Reading an antibody interface with Bartonella inositol monophosphatase

The starting design is an antibody Fv whose heavy chain (HC) sits mainly against loops of the target, inositol monophosphatase from Bartonella, while its light chain (LC) covers a helix and a strand.

Target sequence: MTETNEKKQYLHLVFGGELKNLKSNQFKNPDDLDVVGIFSSYQSAKEAWQAKAQSSVDNALQRYYIVDLHQFLDTETGDAE

Starting design: VH: QVQLQESGPGLVKPSETLSLTCTVSGFSISTGYWHWVRQAPGKGLEWLGVIYGSGDTDYNTPFTSRLTISVDTSKNQFSLKLSSVTAADTAVYYCARSYKDALEHWGQGTLVTVSS VL: EIVLTQSPDFQSVTPKEKVTITCRASQSVSPFLHWYQQKPDQSPKLLIKFATELESGIPSRFSGSGSGTDFTLTINSLEAEDAATYYCQQSLNRPDTFGQGTKLEIK

A model of the two together, with the target as the first chain:
């Protein structure tokens, strides 16, 4: 039994943008990122991610990501202290 | 459908340049990402680098000074040159293709031995 | 660079058993985690891409799960032909990196 019996809320951010070059993890224009959405299931996030990844195949520098936001919301594991 | 085949000398002397070619059929080399991966005998897989069909490249850090990957669109081929080789460069060398991420297609691999 | 650590390094297994192999990444790599099978003297073969997507032509006894830093390859009723070395690979950040491999042998 755990003190945190509430179902974890799984939130997944999908976003992307154009990288500076193939070697960089920095965006060319970080103020112009394509924020696709926040999804309550990994499956729906992955579907949105896949559509964007596929529509951008001809631009080697356009890259999309899925970021797990529930680590930020999980006070048991997200405590900075 | 997509087939990749490595070719080149199987024996290279120390301090010389290892040179391999990957011949691609079933897809235009101008589409997709084209990788070199190697595997020393009895060891795991090591990613060397990638070229996108327009000629843009990225190399694994230890190889940035020695590795050149290039493409020849007229022959539908891409190639690897690794300079100043030592016995540590003895490995099976694979070419591979990705759509962008996973390595969906692999060549058969070719063993290159660095020995006097 | 992102380090992938597989577990176990080696496992001797009986046919029809369920087998699990884990891959732990030094940082979150979701969904950019892929699994490969390599039989002796053969090139690697893609089994699963993006953590969970079974590649065309791969038997359904193979499945992948996990997200973030922790990923699992499952073989749900091992067959003799599944004796091989299995690798995870991440493509989130270059250089692409592989796990050290997990060798499965048949008892």
């Amino acid at each position: 039994m755990t003190e945190t019996n509430e179902k974890k809320q799984y939130l997944h951010l999908v976003f992307g943008g154009e990288l500076k070059n193939l070697k960089s993890n920095q965006f060319k224009n970080p103020d112009d990122l394509d924020v696709v959405g926040i999804f309550s299931s990994y499956q729906s996030a992955k579907e949105a991610w896949q559509a964007k990844a596929q529509s951008s195949v001809d631009n080697a520098l356009q890259r999309y990501y899925i970021v797990d936001l529930h680590q930020f919301l999980d006070t048991e594991t997200g405590d900075a202290e | 459908q997509v087939q990749l085949q490595e070719s080149g000398p199987g024996l290279v002397k120390p301090s010389e340049t290892l040179s391999l070619t990957c011949t691609v059929s079933g897809f235009s080399i101008s589409t997709g990402y084209w990788h070199w991966v190697r595997q020393a005998p009895g060891k795991g897989l090591e990613w060397l680098g990638v070229i996108y069909g327009s000629g843009d490249t990225d190399y694994n850090t230890p190889f940035t000074s020695r590795l050149t990957i290039s493409v020849d669109t007229s022959k539908n081929q891409f190639s690897l040159k690794l300079s100043s080789v030592t016995a540590a460069d003895t490995a099976v060398y694979y070419c591979a293709r990705s759509y962008k991420d996973a390595l969906e297609h692999w060549g058969q691999g070719t063993l290159v031995t660095v020995s006097s | 660079e992102i380090v992938l650590t597989q577990s176990p390094d080696f496992q001797s297994v009986t046919p029809k058993e369920k087998v699990t192999i884990t891959c732990r990444a030094s940082q979150s790599v979701s969904p950019f985690l892929h699994w490969y099978q390599q039989k002796p003297d053969q090139s690697p073969k893609l089994l699963i891409k993006f953590a969970t997507e079974l590649e065309s032509g791969i038997p359904s006894r193979f499945s992948g799960s996990g997200s973030g830093t922790d990923f699992t390859l499952t073989i749900n009723s091992l067959e003799a032909e599944d004796a091989a070395t299995y690798y995870c690979q991440q493509s989130l950040n270059r250089p692409d990196t592989f796990g050290q491999g997990t060798k499965l042998e048949i008892k």

Numbering is sequential along each chain, rather than by an antibody scheme. The HC meets target Leu22, Lys23 and the stretch from Ser56 to Arg63. The LC meets target Lys46, Trp49, Arg63, Tyr65 and Ile66. All structures and outcomes here are computed predictions, not measurements. Each step is compared with the baseline, the best design so far, and mutations carry forward only where stated.

Step 1. Problem: HC Asp56 and Asp58 rest against target Leu22 and Lys23, respectively. What does tryptophan in place of each do? Solution: Predicted binding is greatly reduced, and no reliable complex emerges. Two bulky rings may crowd this loop, and losing negative charge near a lysine may also matter.

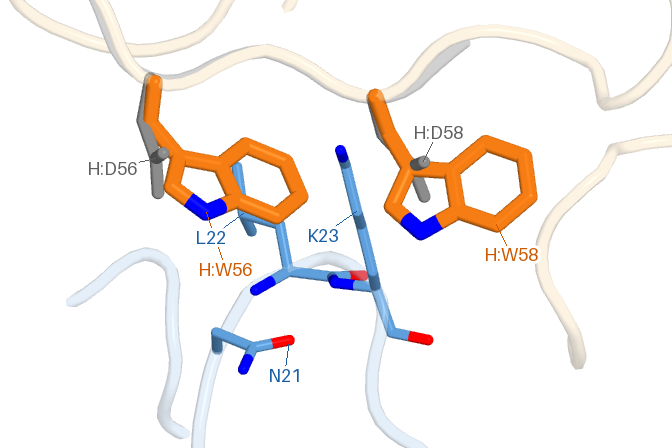
Tryptophans in place of HC Asp56 and Asp58, with old side chains gray, new ones orange, and target Asn21, Leu22 and Lys23 blue. The close-ups each come from a single predicted structure, whose polar contacts are dashed; a bond that most other predictions lack is treated as absent in the text.

Step 2. Problem: LC Glu53 forms a salt bridge with target Lys46. How does histidine in its place fare? Solution: It is disfavored by the calculation, and the binding position is uncertain. Mostly neutral histidine probably cannot replace the charge pairing.

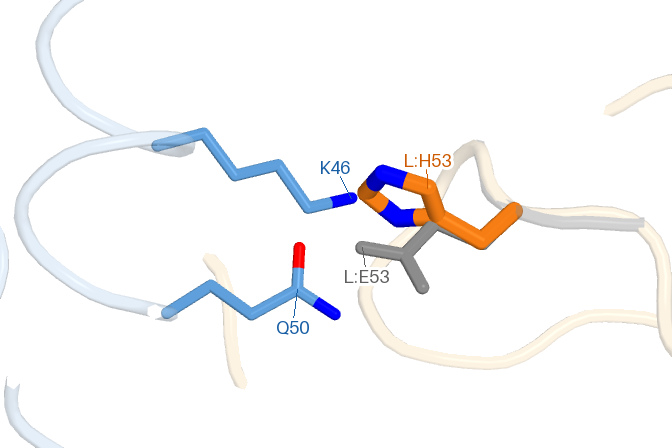
Histidine in place of LC Glu53, near target Lys46 and Gln50.

Step 3. Problem: HC Tyr99 lies against target Val57. What happens with leucine in its place? Solution: Predicted binding is improved, and this becomes the baseline. Leucine keeps the contact, suggesting that a smaller, nonpolar side chain suits the valine.

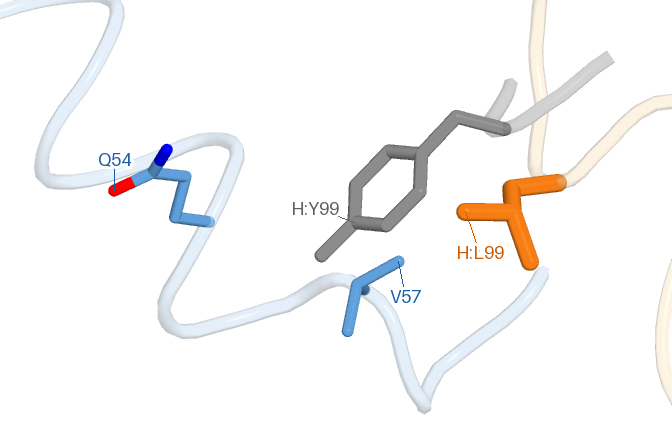
Leucine in place of HC Tyr99, near target Gln54 and Val57.

Step 4. Problem: LC Phe50 touches target Trp49 and hydrogen-bonds through its backbone to Lys46, while LC Glu53 now only grazes target Lys46 and Gln50. What about histidine in place of Phe50 and threonine in place of Glu53? Solution: The pair comes out behind in the prediction. Histidine keeps both contacts and threonine bonds to target Gln50, but HC Asp101 loses its salt bridge to target Arg63. A more polar ring may suit Trp49 less, though neither mutation is isolated.

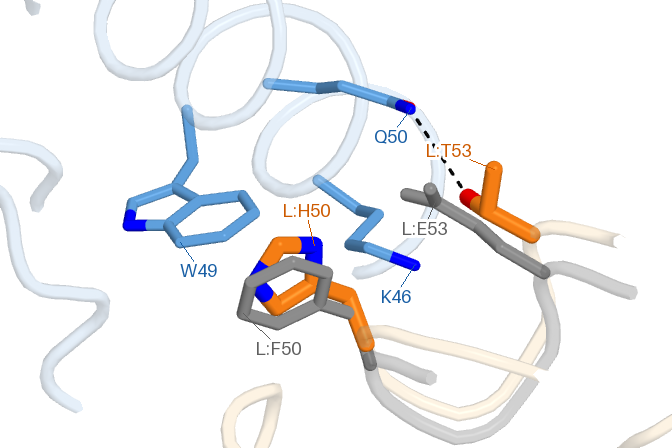
Histidine and threonine in place of LC Phe50 and Glu53, near target Lys46, Trp49 and Gln50.

Step 5. Problem: LC Arg94 touches target Leu22 and hydrogen-bonds to its backbone. What does tyrosine in its place do? Solution: Predicted binding is essentially unchanged, so the baseline stays. Tyrosine contacts target Leu22 and Lys23, and LC Ser91 and Asp96 gain polar contacts with that lysine. HC Asp56 and Asp58 lose their contacts with the loop, so gains and losses may cancel.

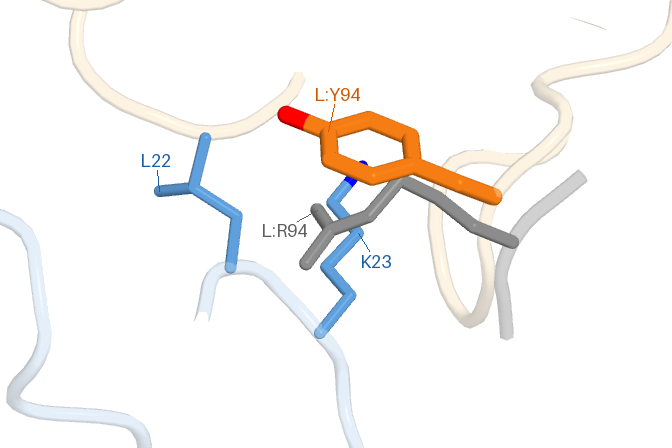
Tyrosine in place of LC Arg94, near target Leu22 and Lys23.

Step 6. Problem: HC Lys100 hydrogen-bonds to the target backbone at Ser56, Asn59 and Gln62, and touches Val57 and Ala60. How does valine in its place fare? Solution: It is predicted to diminish binding, with no dependable placement on the target. A likely reason is that valine's short side chain cannot donate hydrogen bonds.

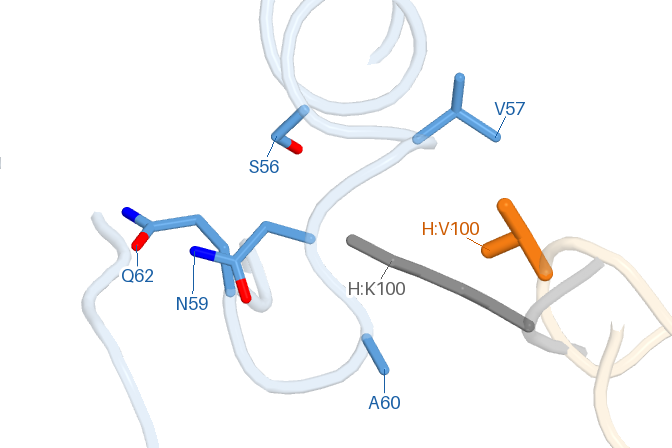
Valine in place of HC Lys100, near target Ser56, Asn59 and Gln62.

Step 7. Problem: HC Thr57 only brushes target Leu22 and Lys23, while HC Lys100 makes the backbone bonds just described. What follows from serine in place of Thr57 and glutamine in place of Lys100? Solution: The pair is computed to be strongly unfavorable, and its contacts cannot be assigned. Glutamine can donate hydrogen bonds, so lysine's charge and reach may matter, although serine could contribute to the loss.

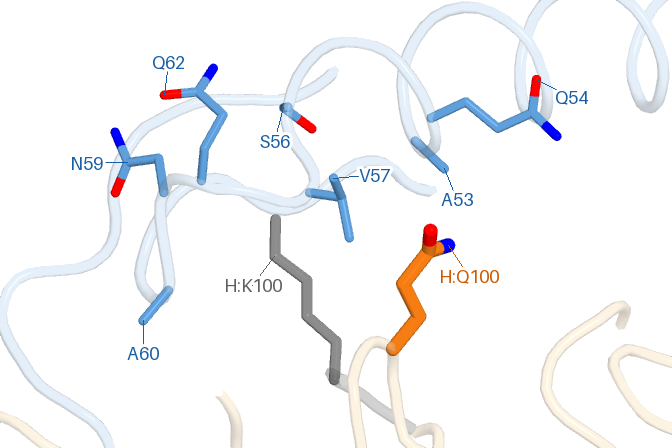
Glutamine in place of HC Lys100, near target Ser56, Val57, Asn59 and Gln62.

Step 8. Problem: LC Ser30 touches target Tyr42, and LC Glu53 grazes target Lys46 and Gln50. What about phenylalanine in place of Ser30 and threonine in place of Glu53? Solution: Predicted binding is sharply reduced, without a trustworthy structure. Added bulk or lost charge could be responsible.

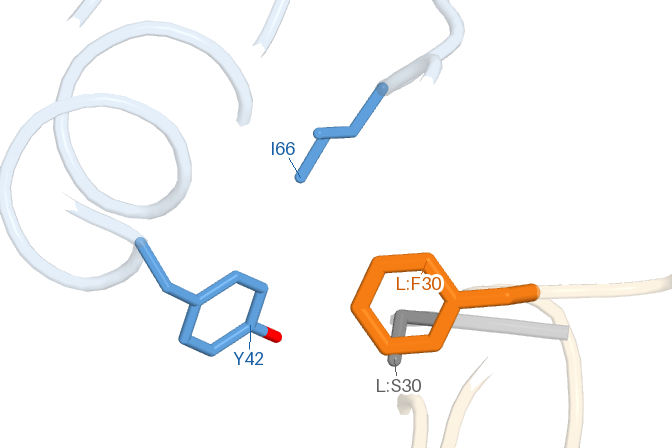
Phenylalanine in place of LC Ser30, near target Tyr42 and Ile66.

Step 9. Problem: HC Tyr52 sits against target Leu22 and Ala60. What does tryptophan in its place do? Solution: It is disfavored by the calculation. Tryptophan retains only Ala60, and HC Tyr33 and Asp56 also lose contact with target Leu22. The larger ring may push that loop away.

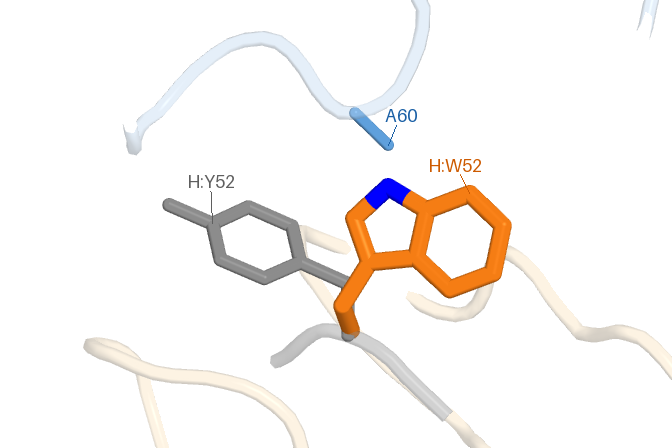
Tryptophan in place of HC Tyr52, near target Ala60.

Step 10. Problem: LC Phe50 meets target Trp49 with its ring and Lys46 with its backbone. How does leucine in its place fare? Solution: It comes out far behind in the prediction, and the complex is poorly defined. Hydrophobicity alone seems insufficient here, as Trp49 may prefer a flat aromatic partner.

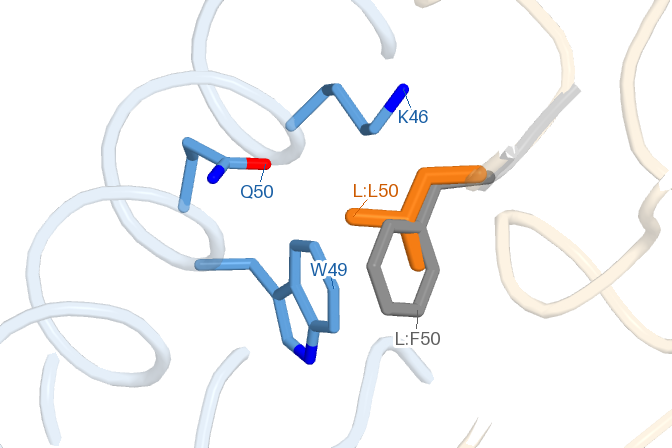
Leucine in place of LC Phe50, near target Lys46, Trp49 and Gln50.

Step 11. Problem: LC Arg94 holds target Leu22 by packing and a hydrogen bond. What happens with leucine in place of Arg94? Solution: It is predicted to diminish binding greatly, leaving no reliable arrangement. Since tyrosine is tolerated, this position may need a long side chain with a polar tip.

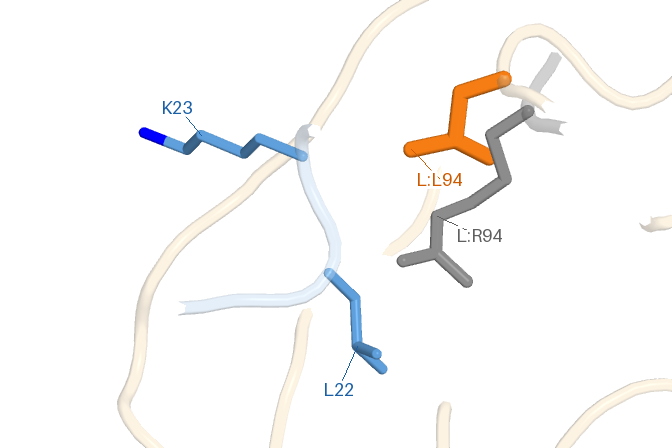
Leucine in place of LC Arg94, near target Leu22 and Lys23.

Step 12. Problem: LC Pro31 contacts target Lys46, Trp49 and Ile66. What does tryptophan in its place do? Solution: It is computed to be highly unfavorable, and the antibody cannot be placed with confidence. Tryptophan probably overfills the space, and proline's rigidity may also help shape the LC loop.

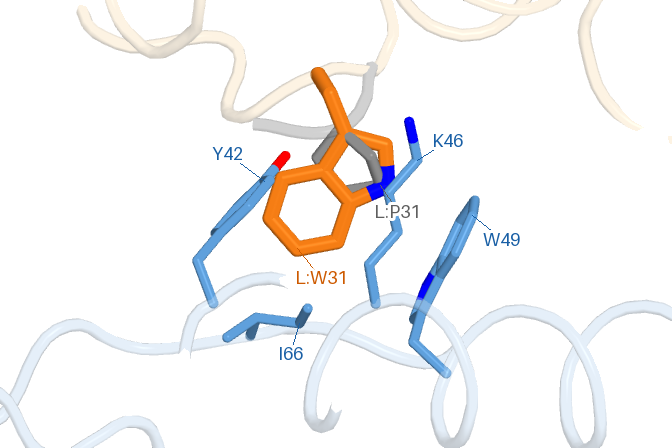
Tryptophan in place of LC Pro31, near target Tyr42, Lys46, Trp49 and Ile66.

Step 13. Problem: HC Thr57 brushes target Leu22 and Lys23, and LC Thr52 hydrogen-bonds to target Lys46. What about valine in place of Thr57 and aspartate in place of Thr52? Solution: The pair is predicted to boost binding, and both mutations join the baseline. Valine stays peripheral and aspartate forms a salt bridge with Lys46, though LC Arg94 loses its hydrogen bond to target Leu22. Charge pairing is a plausible cause, but neither mutation is tested alone.

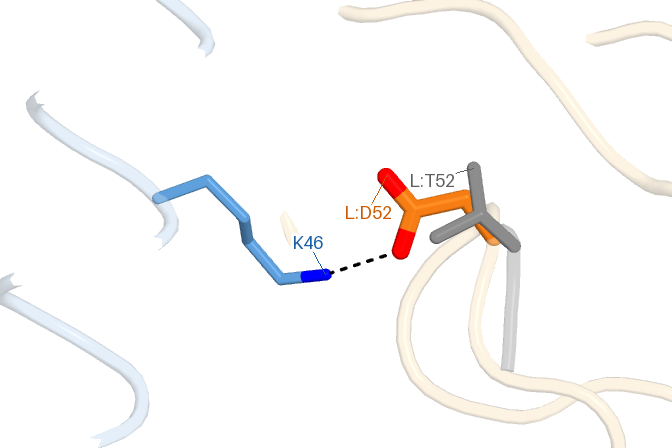
Aspartate in place of LC Thr52, near target Lys46.

Step 14. Problem: HC Tyr52 now rests on target Ala60. How does leucine in its place fare? Solution: Predicted binding is greatly improved, giving a new baseline. Leucine touches both target Leu22 and Ala60. HC Asp56 gains contact with target Asn21, and both it and LC Arg94 gain hydrogen bonds to the Leu22 backbone. A smaller side chain seems to let the loop settle closer, consistent with the tryptophan result in step 9.

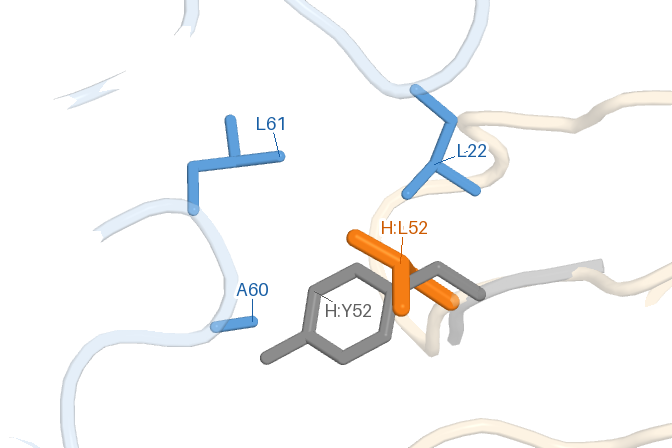
Leucine in place of HC Tyr52, near target Leu22, Ala60 and Leu61.

Step 15. Problem: HC Tyr33 touches target Leu22 and Ala60, bonding to the latter's backbone, while LC Pro31 meets target Lys46, Trp49 and Ile66. What follows from histidine in place of Tyr33 and tyrosine in place of Pro31? Solution: The pair is strongly disfavored by the calculation. Histidine keeps Ala60 but loses Leu22, and the new tyrosine trades Lys46 and Trp49 for target Tyr42. Either loss of packing could explain the result.

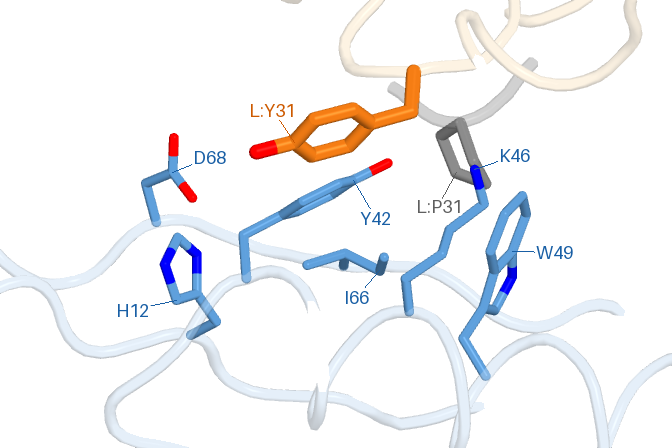
Tyrosine in place of LC Pro31, near target Tyr42, Lys46, Trp49 and Ile66.

Step 16. Problem: LC Phe50 still contacts target Trp49 and Lys46. What does tryptophan in its place do? Solution: Predicted binding is reduced. Both contacts persist, but LC Glu53 loses the salt bridge it makes to target Lys46 in this baseline, and HC Lys100 loses contact with target Ala60. The wider ring may shift the fit.

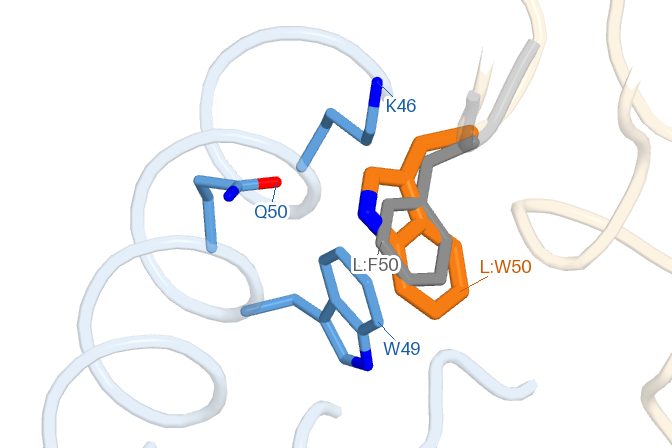
Tryptophan in place of LC Phe50, near target Lys46, Trp49 and Gln50.

The best design is that of step 14, which comes out far ahead of the start in the prediction. It carries HC Leu52, Val57 and Leu99, together with LC Asp52.

Final design: VH: QVQLQESGPGLVKPSETLSLTCTVSGFSISTGYWHWVRQAPGKGLEWLGVILGSGDVDYNTPFTSRLTISVDTSKNQFSLKLSSVTAADTAVYYCARSLKDALEHWGQGTLVTVSS VL: EIVLTQSPDFQSVTPKEKVTITCRASQSVSPFLHWYQQKPDQSPKLLIKFADELESGIPSRFSGSGSGTDFTLTINSLEAEDAATYYCQQSLNRPDTFGQGTKLEIK

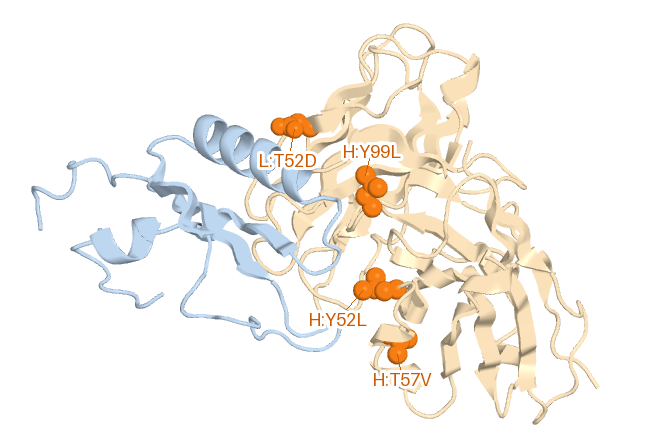
The final complex, with the target pale blue, the binder pale orange and side chains that differ from the start as orange spheres.

On the HC, the predictions favor a compact hydrophobic side chain at position 52, joining Tyr33 against target Leu22 and Ala60, and leucine over tyrosine at 99. They favor keeping Lys100 to reach the target backbone, beside the Asp101 salt bridge to target Arg63.

On the LC, they favor Pro31 and Phe50 against target Trp49, and a long, polar-tipped residue at 94. Acidic residues at 52 and 53 appear to suit target Lys46, although the evidence for 52 comes from a paired mutation.

The predictions argue against tryptophan at HC 52, LC 31 or LC 50, or at HC 56 and 58 together, and against removing the charge at HC 100 or LC 53. Overall, they favor close fit and well-placed charges over added bulk.